# Tuning a minibinder against a DUF4440 protein

The target is a DUF4440 domain-containing protein from Flavobacterium.

Target sequence: MRYLKFLFLGFFLMLSFNGNCQDKIVQQILDRLKAQQTCWNNGDLEGYLEFYAPLDSVRMIYSGGVVYGKNNIADFFKKYWPKERMGKLTMTDFVVEPLSKKDAFVSAKFSVEAPNGKNSSGQFSGIMRKINGLWYLYIDHSG

Starting binder sequence: ERPFSEESLRRIRELFRRHWARWYPRLRELEAASGGSPAEQRAAIEEFRRIGDPEALLALLRQ

All structures and binding outcomes here are computed predictions, with no affinity measurements behind them.

## Helix 1 and the target's strands

Variant 1 combines L15->A and W20->F in binder helix 1 with R50->K in helix 2. L15 rests on target E97 and F105, W20 covers target Q123 and H141 through G143, and R50 hydrogen-bonds to the backbone of target S63. Predicted binding is far weaker, so the starting design remains the current lead. The variant cannot be placed reliably on the target. Shrinking two hydrophobic side chains may hollow out the interface, but no single mutation can be blamed.

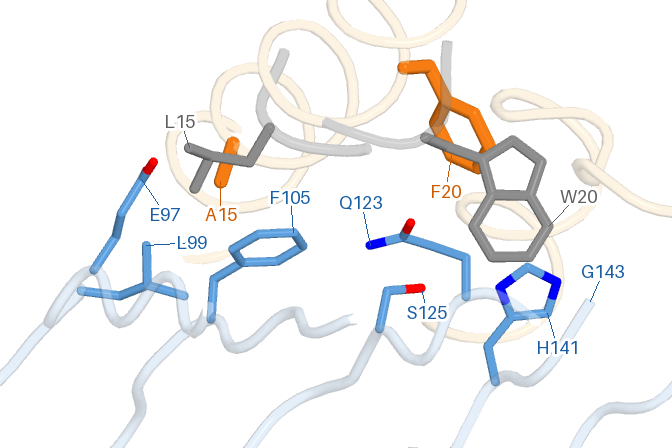
Binder W20->F and L15->A near target E97, F105, Q123 and H141, with old side chains gray, new ones orange and target residues blue. In every panel, a dashed line is a polar contact in that particular model; the discussion ignores those that don't recur across predictions.

Variant 2 makes S8->H in helix 1, where serine only grazes target L99. Predicted affinity decreases, and the mutation is dropped. Histidine makes fuller contact with L99, so the contacts do not explain the loss.

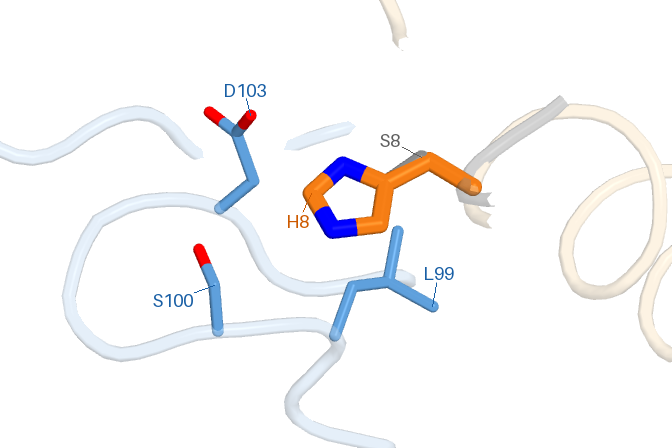
Binder S8->H beside target L99, S100 and D103.

Variant 3 tries W23->Y farther along helix 1. The tryptophan lies against target K109 and Q123 and hydrogen-bonds to the latter. The mutation is predicted to be helpful, and this variant becomes the current lead. Tyrosine contacts target G143 instead; perhaps the smaller ring lets the helix settle more comfortably.

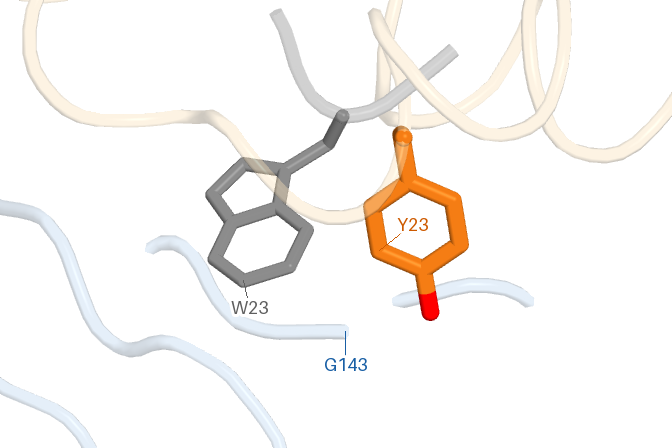
Binder W23->Y near target G143, with the old binder laid onto the new pose.

Variant 4 pairs S8->H with W20->R. In the current lead, S8 brushes target L99, while W20 spans target Q123, S125 and H141 through G143. Predicted affinity decreases sharply, and neither mutation is kept. No dependable binding arrangement emerges. A flexible, charged arginine may be a poor substitute for the broad ring in this binder.

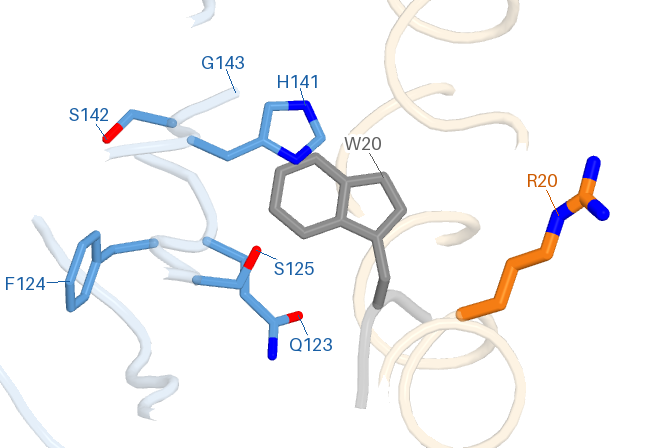
Binder W20->R among target Q123, S125, H141 and G143.

Variant 5 makes S8->V and F16->S, both in helix 1. S8 lightly touches target L99, and F16 leans on target H141. Predicted binding is weaker, leaving the current lead unchanged. Valine sits against L99, but S16 hardly reaches target F105, and binder H19 shifts from target V95 and F105 toward S107 and the F124 backbone. Removing the ring plausibly disturbs the local packing, though valine may contribute to the loss.

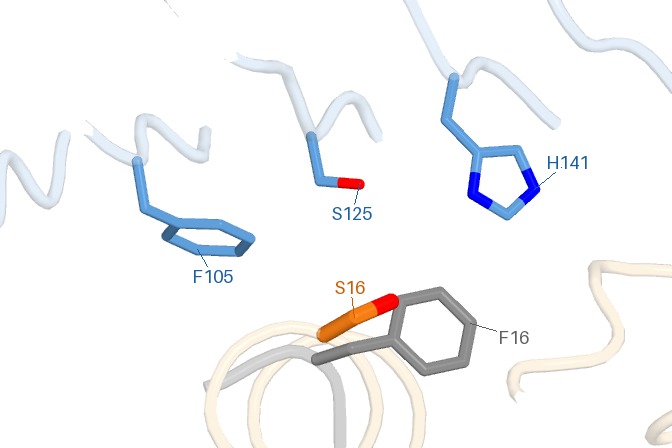
Binder F16->S near target F105, S125 and H141.

## The N-terminal loop and the helical contacts

Variant 6 introduces E1->Y in the binder's N-terminal loop and L60->M in helix 3. E1 hydrogen-bonds to target S57; L60 nestles against target I61 and V66 and makes a backbone hydrogen bond to target R59. The pair is predicted to be very harmful and is discarded. Without a trustworthy model of the complex, lost polar contact cannot be distinguished from poorer hydrophobic fit.

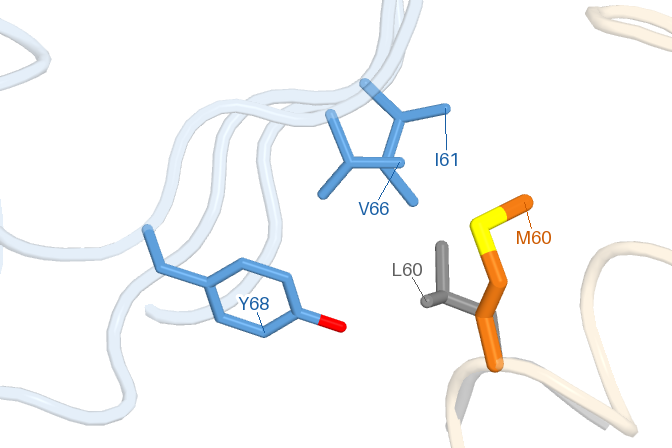
Binder L60->M beside target I61, V66 and Y68.

Variant 7 combines S8->H, W20->R and R26->E along helix 1. S8 skims target L99, W20 covers the target patch around Q123 and H141, and R26 has no consistent partner. Predicted binding is much weaker, and the current lead stands. The binder's placement is uncertain, and reversing the charge at position 26 does not rescue the mutations of variant 4.

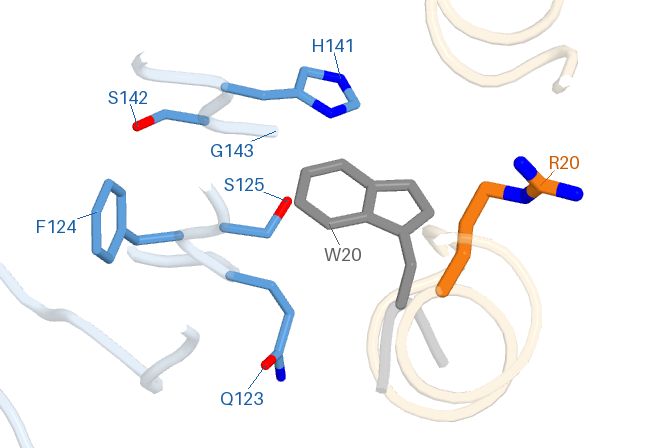
Binder W20->R with target Q123, S125, H141 and S142.

Variant 8 makes Y23->F in helix 1 and L60->F in helix 3. Y23 touches target G143, and L60 sits against target I61 and V66. Predicted affinity decreases greatly, so both are left behind. F23 only brushes target Q123, while F60 meets target R59, I61 and Y68. Binder R50 and I51 lose their hydrogen bonds to target S63 and H141, although binder E1 and F16 gain contacts. Either the missing hydroxyl or the extra bulk at position 60 could be shifting the binder.

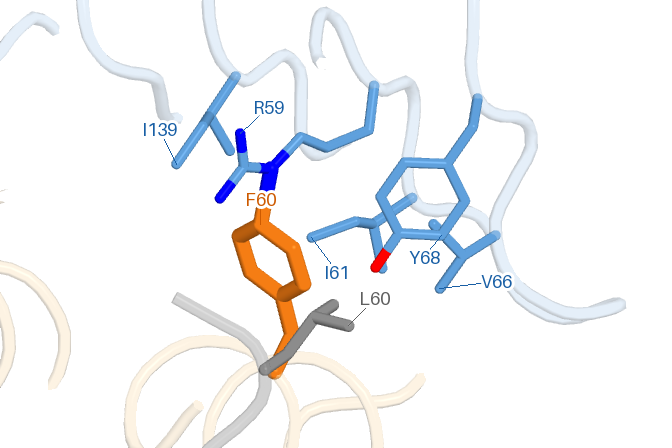
Binder L60->F among target R59, I61, V66 and Y68.

Variant 9 tests I51->F in helix 2. Isoleucine contacts target Y62, S63 and G143, with a backbone hydrogen bond to target H141. The mutation is predicted to be harmless but brings no clear gain, so it is not adopted. Phenylalanine preserves those interactions and also reaches target I61, H141 and S142 with its ring. The site apparently has room for a larger side chain without needing one.

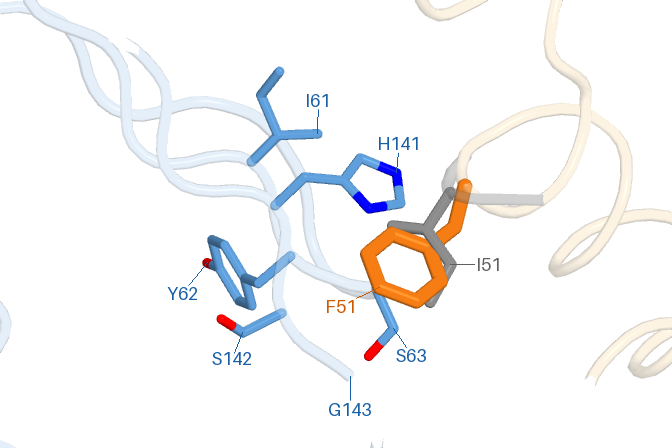
Binder I51->F among target I61, Y62, S63 and H141.

Variant 10 isolates W20->R, replacing the ring that lies across target Q123, S125 and H141 through G143. Predicted binding is far weaker, and the current lead keeps its tryptophan. Arginine finds no lasting contact, and a new salt bridge between binder R18 and target E97 does not compensate. This suggests that the current lead depends on the packing W20 supplies.

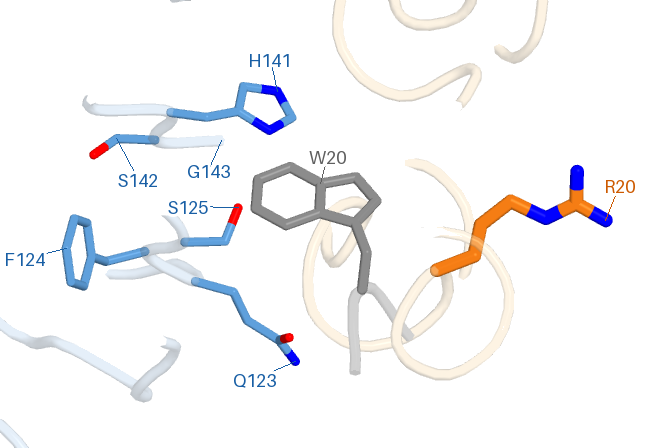
Binder W20->R near target Q123, F124, S125 and H141.

Variant 11 applies S8->H alone, now with Y23 present. Serine again makes only glancing contact with target L99. The mutation is predicted to be harmful and is set aside. As in variant 2, histidine rests against L99, a reminder that added contact need not strengthen predicted binding.

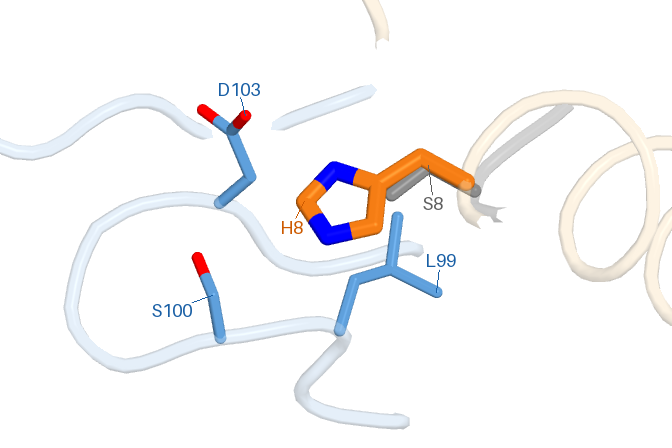
Binder S8->H near target L99, S100 and D103.

Variant 12 combines E1->D, S8->H and W20->R. E1 hydrogen-bonds to target S57, S8 grazes target L99, and W20 covers the target's Q123 and H141 patch. Predicted affinity decreases steeply, and none of these is kept. The complex cannot be modelled with confidence. W20->R alone could account for the loss, so little can be learned about the shorter acid at position 1.

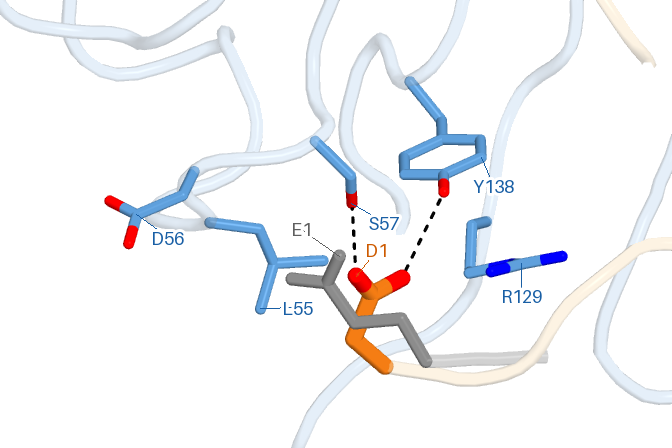
Binder E1->D near target L55, D56, S57 and R129.

## Around target H141, K109 and I139

Variant 13 changes all three helices with S8->H, I51->F and L57->F. S8 brushes target L99, I51 contacts target Y62, S63 and G143, and L57 in helix 3 touches target H141. Predicted binding is stronger, and all three mutations enter the current lead.

H8 rests on target L99, F51 spreads out as in variant 9, and F57 reaches target I61, I139 and H141. Binder F16 gains contact with target F105 and S125, while binder R50 loses its hydrogen bond to target S63. Since S8->H alone is predicted to be harmful and I51->F harmless, fuller hydrophobic packing by F57 is a likely contributor. It is not tested alone, however, and may depend on F51, which shares target I61 and H141 with it.

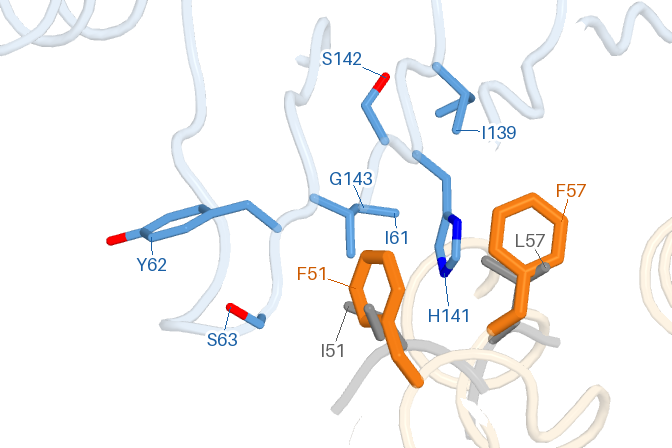
Binder I51->F and L57->F among target I61, Y62, I139 and H141.

Variant 14 makes W20->R and R26->E in helix 1. In the current lead, W20 contacts target Q123 and H141, and R26 holds its positive charge close to that of target K109. Predicted affinity increases, making this variant the current lead. E26 forms a salt bridge with K109, while R20 lies along Q123 and hydrogen-bonds to the backbone of target G143. Binder H8 gains a hydrogen bond to the target L99 backbone, and binder H19 and F48 reach target S107 and Q123, respectively.

Turning repulsion into attraction probably helps, but context matters. Variant 7 also carries H8, R20 and E26, and differs from this design only in lacking F51 and F57. Those rings may seat the binder so that the charged side chains can find partners and the tryptophan becomes dispensable.

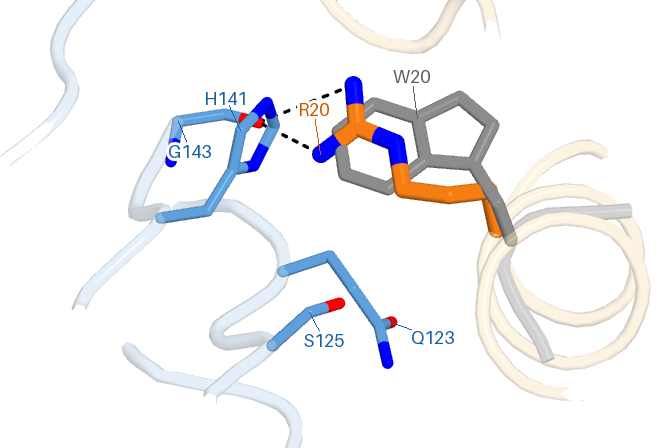
Binder W20->R beside target Q123, S125, H141 and G143.

Variant 15 alters the N-terminal loop with R2->M and F4->D. R2 forms a salt bridge with target D103 and a backbone hydrogen bond to target R129, whose like charge is nearby. F4 lies against target I127, Y138 and I139. The pair is predicted to be strongly harmful and is not retained. No reliable bound structure is obtained. Removing a salt bridge and putting an acid on a hydrophobic patch are both plausible causes.

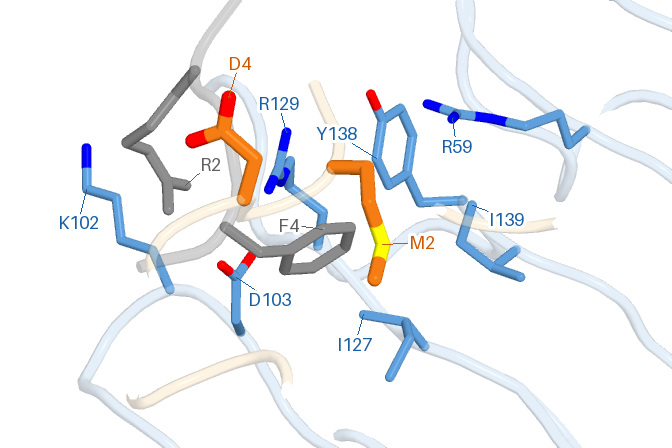
Binder R2->M and F4->D near target D103, I127, R129 and Y138, with the variant laid onto the earlier design's pose.

Variant 16 combines R20->F in helix 1 with F57->L in helix 3. R20 engages target Q123 and the G143 backbone, while F57 covers target I61, I139 and H141. Predicted binding is much weaker, so the current lead stays. F20 scarcely touches Q123, L57 only skims I61 and H141, and binder H8, F16 and H19 each lose an interaction. Phenylalanine cannot make arginine's side-chain hydrogen bond, and leucine fills less space than a ring; either change may loosen the interface.

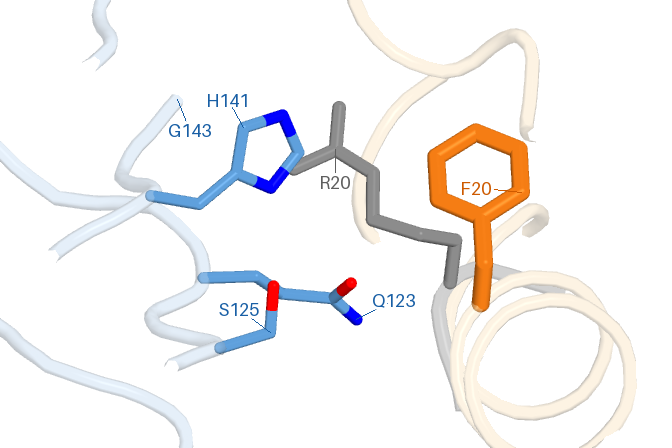
Binder R20->F near target Q123, S125, H141 and G143.

## The whole interface

The best design overall is variant 14, carrying S8->H, W20->R, W23->Y, R26->E, I51->F and L57->F. Its predicted binding is far stronger than that of the starting design, and its interface is modelled with confidence.

Final binder sequence: ERPFSEEHLRRIRELFRRHRARYYPELRELEAASGGSPAEQRAAIEEFRRFGDPEAFLALLRQ

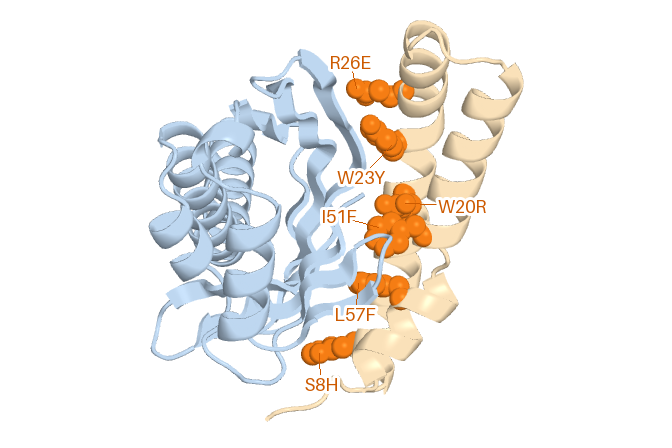
The final complex, with the target pale blue, the binder pale orange and side chains that differ from the start as orange spheres.

The predictions favor broad hydrophobic coverage of the target's strands. Binder F51 and F57 together place aromatic rings around target I61 and H141, with binder L60 against target I61 and V66. Binder F4 covers target I127, Y138 and I139, while binder L15, F16 and H19 gather around target F105.

Polar contacts complete the modelled interface. Positive charge at binder position 2 faces target D103, and negative charge at position 26 faces target K109. Tyrosine is preferred to tryptophan at position 23, where it finally contacts target K109 and Q123 and hydrogen-bonds to the G122 backbone. Position 20 favors tryptophan without F51 and F57, and arginine succeeds only alongside those rings, H8 and E26.

The predictions argue against enlarging binder position 8 on its own, and against combinations that strip the rings from positions 4, 16 or 57, put phenylalanine at 20, or replace L60. Most of these warnings come from grouped mutations, so each substitution is best judged in the design that will carry it.